# Shaping a nanobody against an HPt domain

How does a binder grip a greasy patch bordered by charge? The site on this HPt domain-containing protein from Azonexus is mostly helical, with methionine, isoleucine, leucine and phenylalanine side chains flanked by acidic ones. A nanobody must cover the hydrocarbon while leaving the carboxylates access to water or a polar partner. All structures and binding outcomes here are computed, not measured.

Target sequence: MTTTPPFAIDKPAIMERLGGDREIYAMMIDIFLQDVEHNCRNLLAASLSGSAELLVREAHTVKGLLATMSDDHGAELALALEMQARQGVMDGAEAKAQGIVARINEVAAVLRVSER

Starting nanobody: EVQLVESGGGLVQPGGSLRLSCAASGFNILKHTMAWFRQAPGKEREGVSGIRPVFGTTYYADSVKGRFTISSDNAKNTVYLQMNSLRPEDTAVYYCARSRDFNRDTIFDPSKYYWGKGTLVTVSS

Here is the predicted structure of the unmutated complex.
């Protein structure tokens, strides 16, 4: 049994934050999709680096990315990893980073088939 | 008319700090990738840092990671570069840059940007 909610795009919530600007909404989706590989690669590299400081920065970045897409669950995963790294605790960081990468790819898959 | 106005350059000692500003007008930075490039005397222009303001995501050249921080104030349509632990090799003219459209290419591809006038940063004793 999983308690992980599937990602569904909340266009009304996103549009409200964007002031109703449909061009910015469409562009935001395009940029998210363009940057998936870069952001995922950076997070995984940080989780393997032994550098808590680098992991804090990369986890914070993907937290913001997921929060902007209104993926609260994904943002909570990234926040937990960020907080762990701030405490210098690197145990299990790679596994948590892989979970966040999987979530980013789930979000990307939904966005690829969504209307702009 | 699109304008990018850089400021904050100057002379600073090694180990010092400077904060560069880029005031943008004639467009909304939320619709673009914004970047800082630099050109040292006798060298080609190189990417320093980039930001996608709509997400707040940031990018850095390896040579400046950990020392430089890019940020934006979207309400002021302004991008900043905080430069710490400056070294003599950071001496250059620093250019604010805006992607041509919805820049989907490599962040530091200079052919994909419009440029400001630049601001000089000199790091010397």

Numbering runs sequentially along each chain, not by an antibody scheme. Every substitution is in the nanobody, and the residues it touches are the target's. Each step is compared with the current lead, initially the starting design.

Step 1. What does K31→F + R104→K do? In CDR1, K31 forms salt bridges with target D21 and E23 and rests against I24. In CDR3, R104 grazes Q34. Result: The pair is predicted to weaken binding, and no reliable pose emerges. Losing the positive charge beside two carboxylates is a plausible cause, though the substitutions are not tested separately.

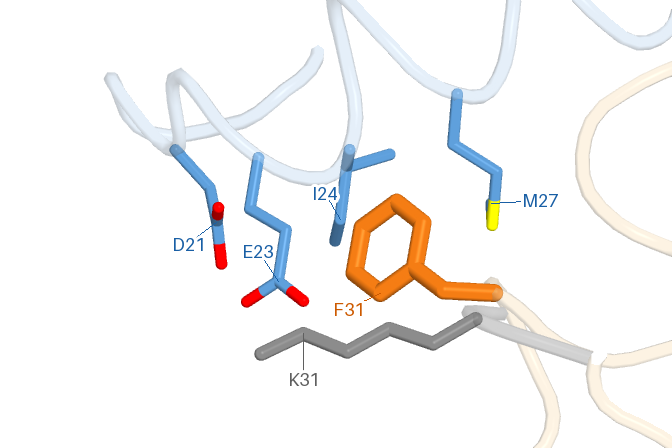
K31→F laid onto the earlier design's pose, with the old side chain gray, the new one orange, and target D21, E23, I24 and M27 blue. In every panel, a dashed line is a polar contact in that particular model; only those that persist from model to model count as bonds in the text.

Step 2. How does L30→Y + F55→Q fare? L30 touches target I24, while F55 in CDR2 lies against M28, I31, F32, L65 and T68. Result: This is expected to reduce affinity. The pose is uncertain, but a polar amide probably suits that hydrophobic cluster poorly, and tyrosine may crowd I24.

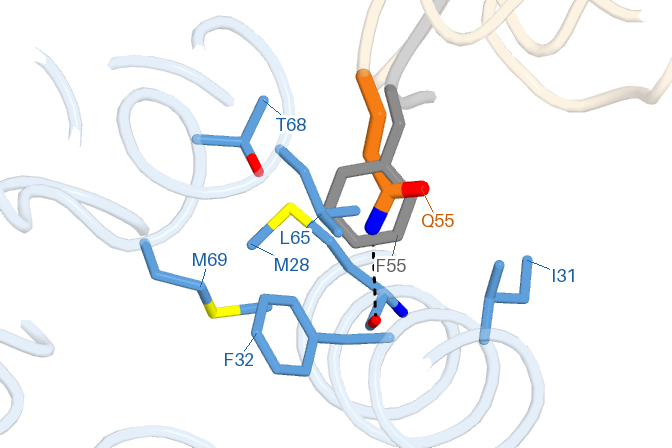
F55→Q with target M28, I31, F32, L65, T68 and M69.

Step 3. What about K31→R + T57→D? K31 pairs with target D21 and E23, and T57 in CDR2 touches T61. Result: The combination is expected to enhance affinity and becomes the current lead. R31 keeps both salt bridges and the I24 contact, while D57 has no stable partner. Elsewhere, nanobody R104 gains a hydrogen bond to N39, and the nanobody's framework K65 comes near the like-charged target R57. Arginine's broad guanidinium may span two acids better, but either substitution could be responsible.

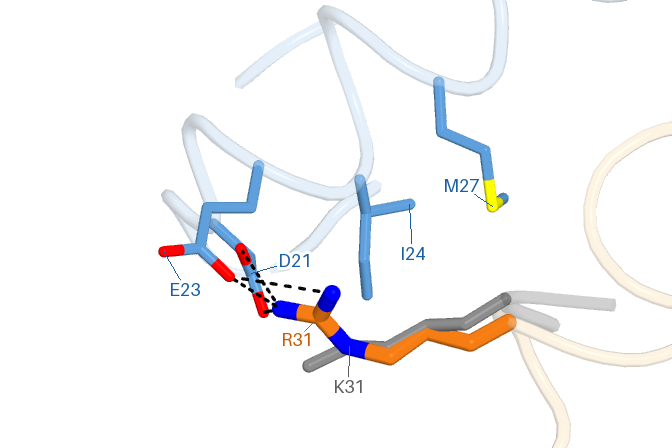
K31→R with target D21, E23, I24 and M27.

Step 4. What follows from N28→V + F102→D? N28 in CDR1 brushes target D21 and I24, and F102 in CDR3 covers M27 and I31. Result: The change is predicted to be severely damaging, leaving no dependable pose. The likelier culprit is aspartate, since pressing a carboxylate against hydrocarbon strips away its water without compensation.

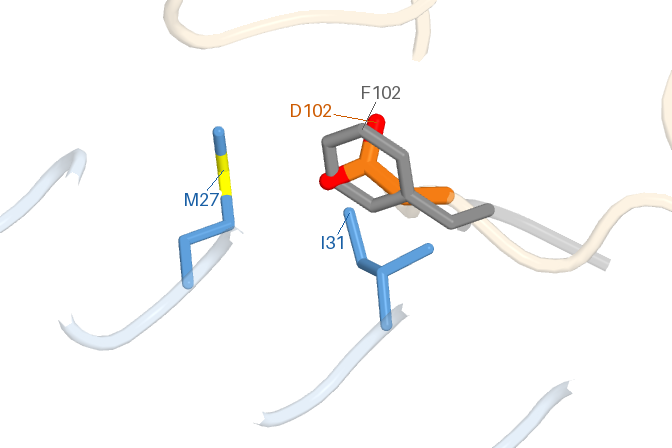
F102→D with target M27 and I31.

Step 5. And F102→Y + D105→L? F102 sits on target M27 and I31, while D105 only skims H38. Result: These substitutions are predicted to weaken binding. Y102 retains both contacts and adds a backbone hydrogen bond to Q34, and L105 finds no lasting partner. The contacts do not explain the decline, though leaving a leucine exposed may carry a cost.

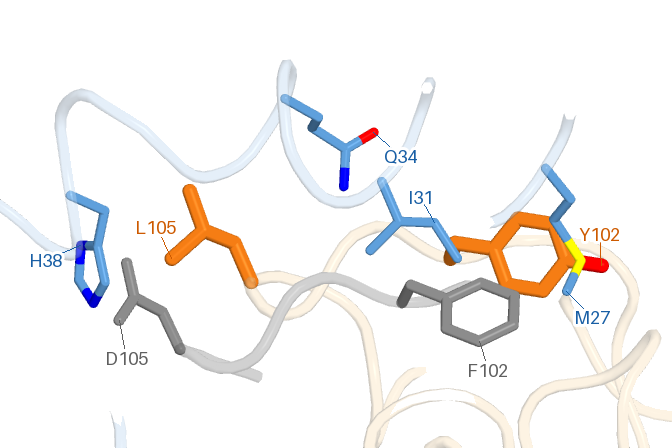
F102→Y + D105→L with target M27, I31, Q34 and H38.

Step 6. What does F55→L do alone? F55 contacts target M28, I31, F32, L65 and T68, with a backbone hydrogen bond to T68. Result: Leucine is predicted to strengthen binding greatly, and this becomes the current lead. L55 keeps M28, I31, L65 and the hydrogen bond. Nanobody D57 now touches target L65, although it also approaches the like-charged D35, and R104 settles against H38. A smaller hydrophobic side chain may let the whole loop seat more comfortably.

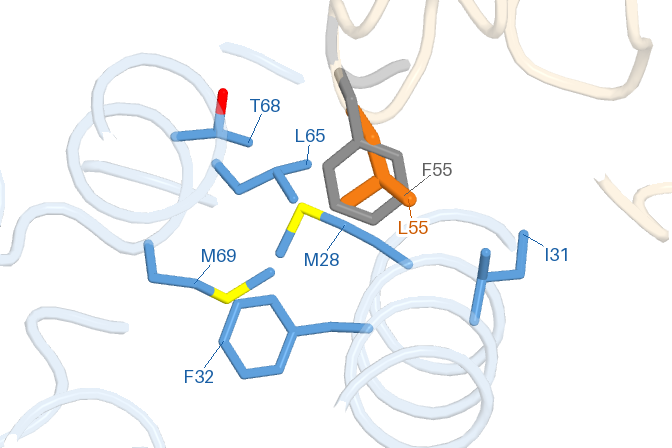
F55→L with target M28, I31, F32, L65, T68 and M69.

Step 7. How does R104→T compare? R104 forms a salt bridge with target D35, leans on H38 and hydrogen-bonds to N39. Result: Threonine is predicted to be tolerated, with essentially no change, and the current lead stays. T104 makes only glancing contact with H38, while nanobody D57 is no longer close to D35. That relief may offset the lost bonds, or those exposed bonds may be worth little.

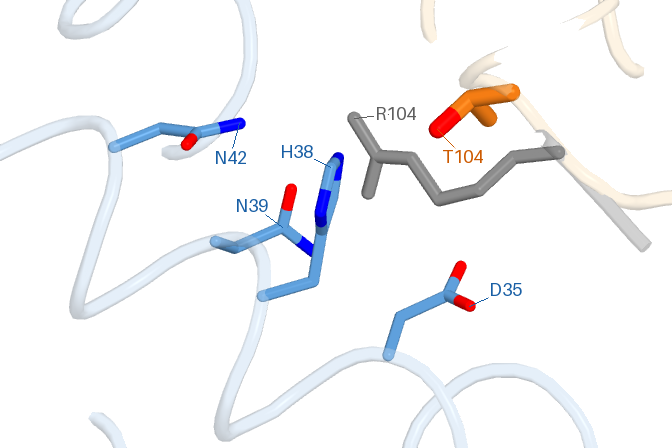
R104→T with target D35, H38, N39 and N42.

Step 8. What happens with L55→Y? L55 nestles against target M28, I31 and L65 and has the backbone hydrogen bond to T68. Result: Tyrosine is expected to reduce affinity sharply. It touches I31, L65 and T68 and hydrogen-bonds to the M28 backbone, but the T68 bond disappears, as does nanobody D57's contact with L65. Since leucine also outperforms phenylalanine, this space seems to favor a compact, nonpolar occupant.

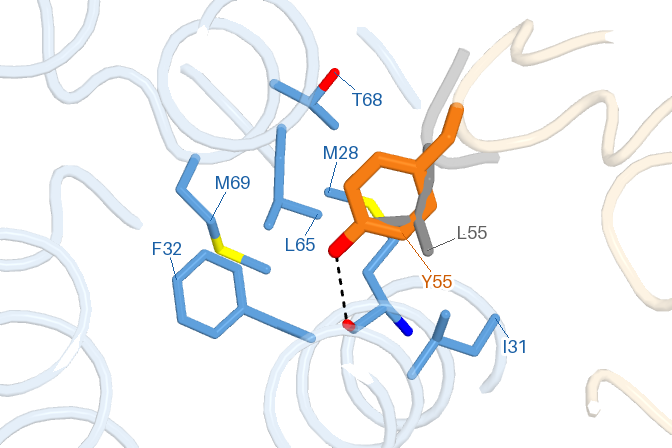
L55→Y with target M28, I31, F32, L65, T68 and M69.

Step 9. What about L30→I + R104→Y? L30 rests on target I24, and R104 engages D35, H38 and N39. Result: The pair is predicted to be damaging. I30 still touches I24, while Y104 lies against H38 and hydrogen-bonds to it, giving up D35 and N39. Threonine gave those up without a predicted penalty, so tyrosine's bulk or isoleucine's different branching may be the cause.

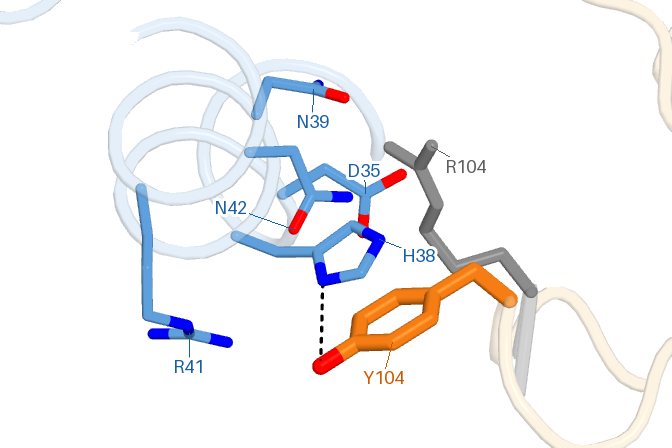
R104→Y with target D35, H38, N39, R41 and N42.

Step 10. How does N28→I + R52→H fare? N28 makes marginal contact with target I24, and R52 in CDR2 forms a salt bridge with D35. Result: Binding is predicted to weaken greatly, with no trustworthy pose. Histidine is shorter and mostly neutral, so it probably cannot replace the bridge. Replacing N28 could also disturb CDR1.

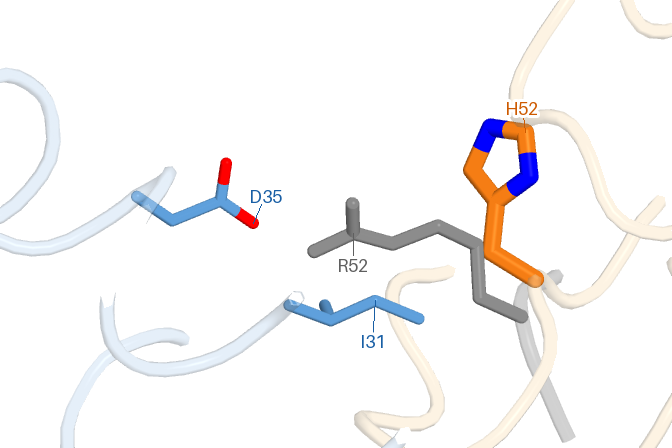
R52→H with target I31 and D35.

Step 11. What does L30→F + V54→T bring? L30 contacts target I24, and V54 in CDR2 lies on M27 and M28. Result: A large reduction in affinity is expected, and the complex cannot be modelled confidently. Threonine resembles valine in shape but would put a hydroxyl against two methionines, while phenylalanine may be too large beside I24.

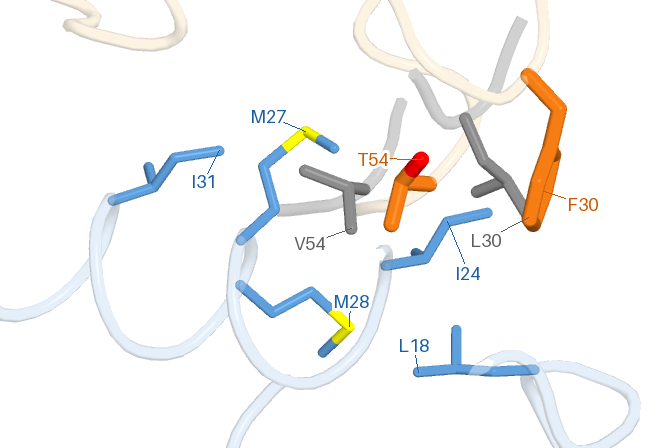
V54→T + L30→F with target L18, I24, M27, M28 and I31.

Step 12. And R52→G + L55→F? R52 pairs with target D35, while L55 touches M28, I31 and L65. Result: Together they are predicted to be highly damaging, and the pose is unresolved. Restoring phenylalanine reverses the substitution from step 6, and glycine removes a salt bridge and may loosen the loop. Both probably contribute.

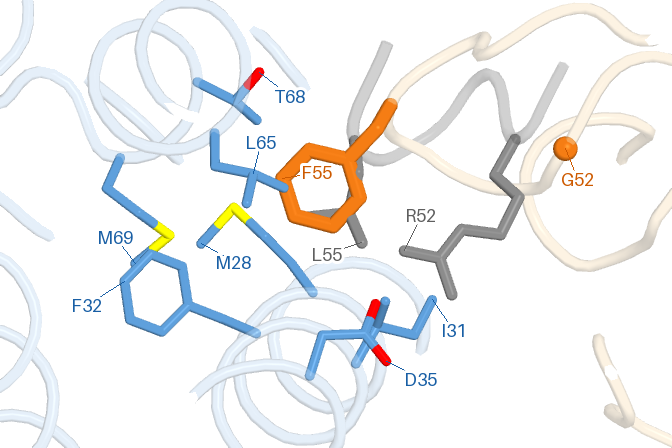
L55→F + R52→G with target M28, I31, F32, D35, L65, T68 and M69.

Step 13. What comes of R31→K + R52→A? R31 bridges target D21 and E23 and touches I24, while R52 bridges D35. Result: This is expected to reduce affinity steeply, with no convincing pose. Lysine made the same salt bridges in the starting design, so suspicion falls mainly on the loss of R52.

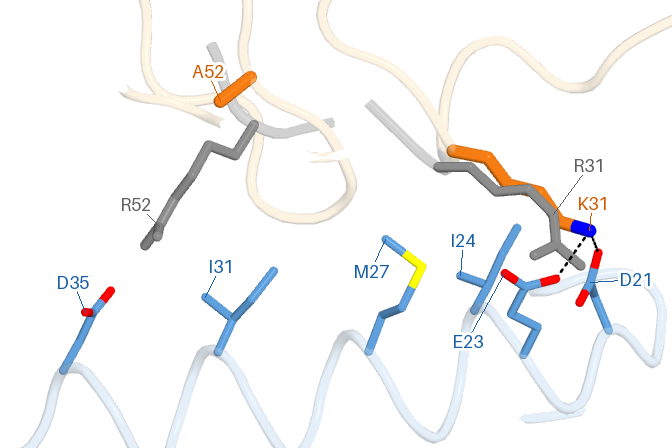
R31→K + R52→A with target D21, E23, I24, M27, I31 and D35.

Step 14. How about R100→E + F102→L? In CDR3, R100 has no consistent target contact, and F102 covers M27 and I31. Result: The pair is predicted to be advantageous and becomes the current lead. L102 keeps both contacts, and E100 remains unengaged. Nanobody L55 now reaches F32, while R104 rests against D35 and shifts its hydrogen bond from N39 to H38. Leucine may fit this surface more neatly, but an indirect effect of the charge reversal is also possible.

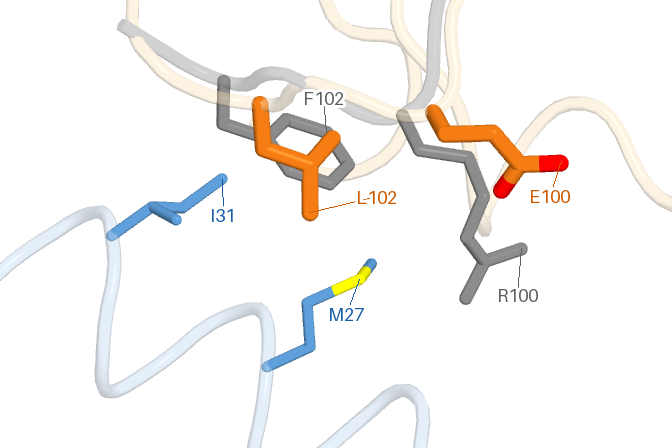
F102→L + R100→E with target M27 and I31.

Step 15. What does R52→Y + V54→A do? R52 holds target D35, and V54 touches M27 and M28. Result: The substitutions are predicted to weaken binding drastically, and no clear pose is found. Tyrosine cannot supply the positive charge, and alanine probably leaves a gap over the methionines.

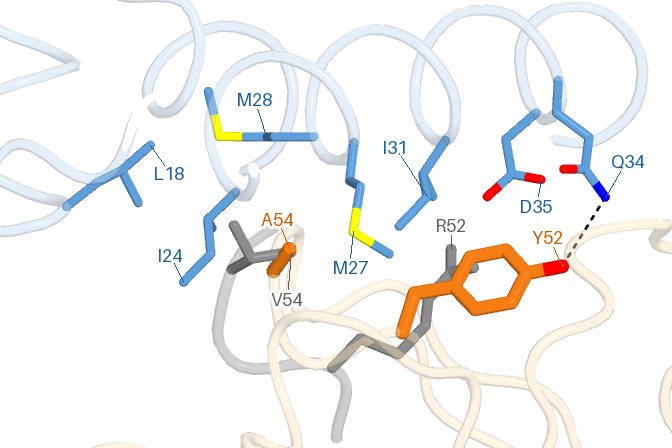
V54→A + R52→Y with target L18, I24, M27, M28, I31, Q34 and D35.

Step 16. What happens with L102→R + R104→E? L102 sits on target M27 and I31, while R104 forms a salt bridge with D35 and a hydrogen bond with H38. Result: This pairing is predicted to be very damaging. R102 still touches M27 and I31, but brings charge onto a nonpolar surface. E104 keeps the H38 bond yet sits near D35, probably turning attraction into repulsion.

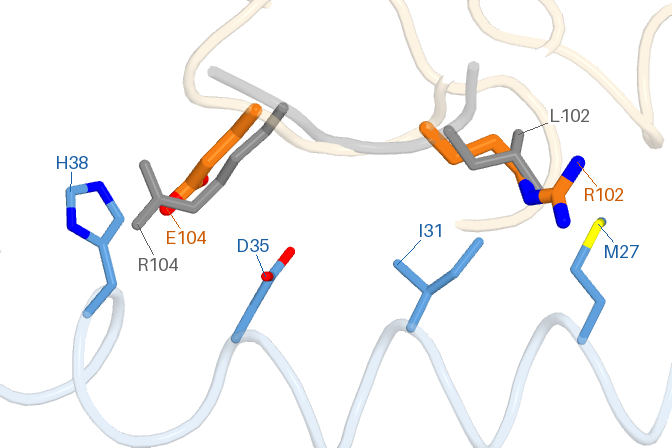
R104→E + L102→R with target M27, I31, D35 and H38.

The best design overall is the lead from step 14, carrying K31→R + F55→L + T57→D + R100→E + F102→L. Its interface is modelled confidently, and it is predicted to bind far more strongly than the starting nanobody.

Final nanobody: EVQLVESGGGLVQPGGSLRLSCAASGFNILRHTMAWFRQAPGKEREGVSGIRPVLGDTYYADSVKGRFTISSDNAKNTVYLQMNSLRPEDTAVYYCARSEDLNRDTIFDPSKYYWGKGTLVTVSS

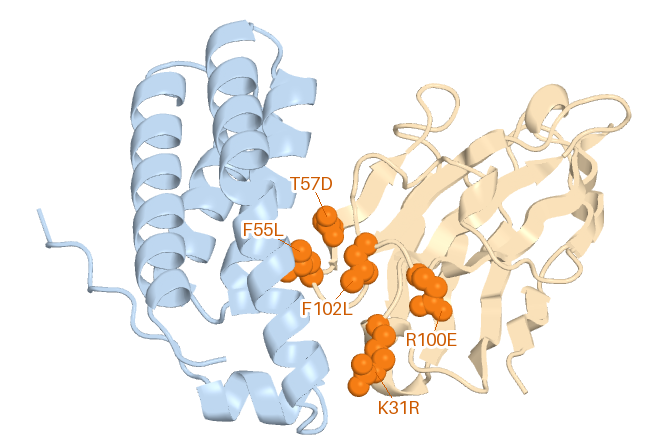
The whole final complex, with the target pale blue, the nanobody pale orange, and side chains that differ from the start as orange spheres.

What does this target want? The predictions favor modestly sized hydrophobic side chains at the center: nanobody L30 on target L18 and I24, V54 on M27 and M28, L55 on I31, F32 and L65, and L102 on M27 and I31. The evidence is cleanest at position 55, where single substitutions put leucine well ahead of phenylalanine and tyrosine.

At the edges, they favor positive charge, with nanobody R31 facing target D21 and E23, and R52 facing D35. Every variant lacking R52 is predicted to bind much more weakly, although each carries a second substitution. Position 104 is more forgiving, accepting threonine as readily as arginine.

The predictions argue against aromatic bulk at nanobody position 55 and, less directly, against charged or polar groups on the hydrophobic patch, replacements for L30 or V54, and an acid at position 104 beside target D35.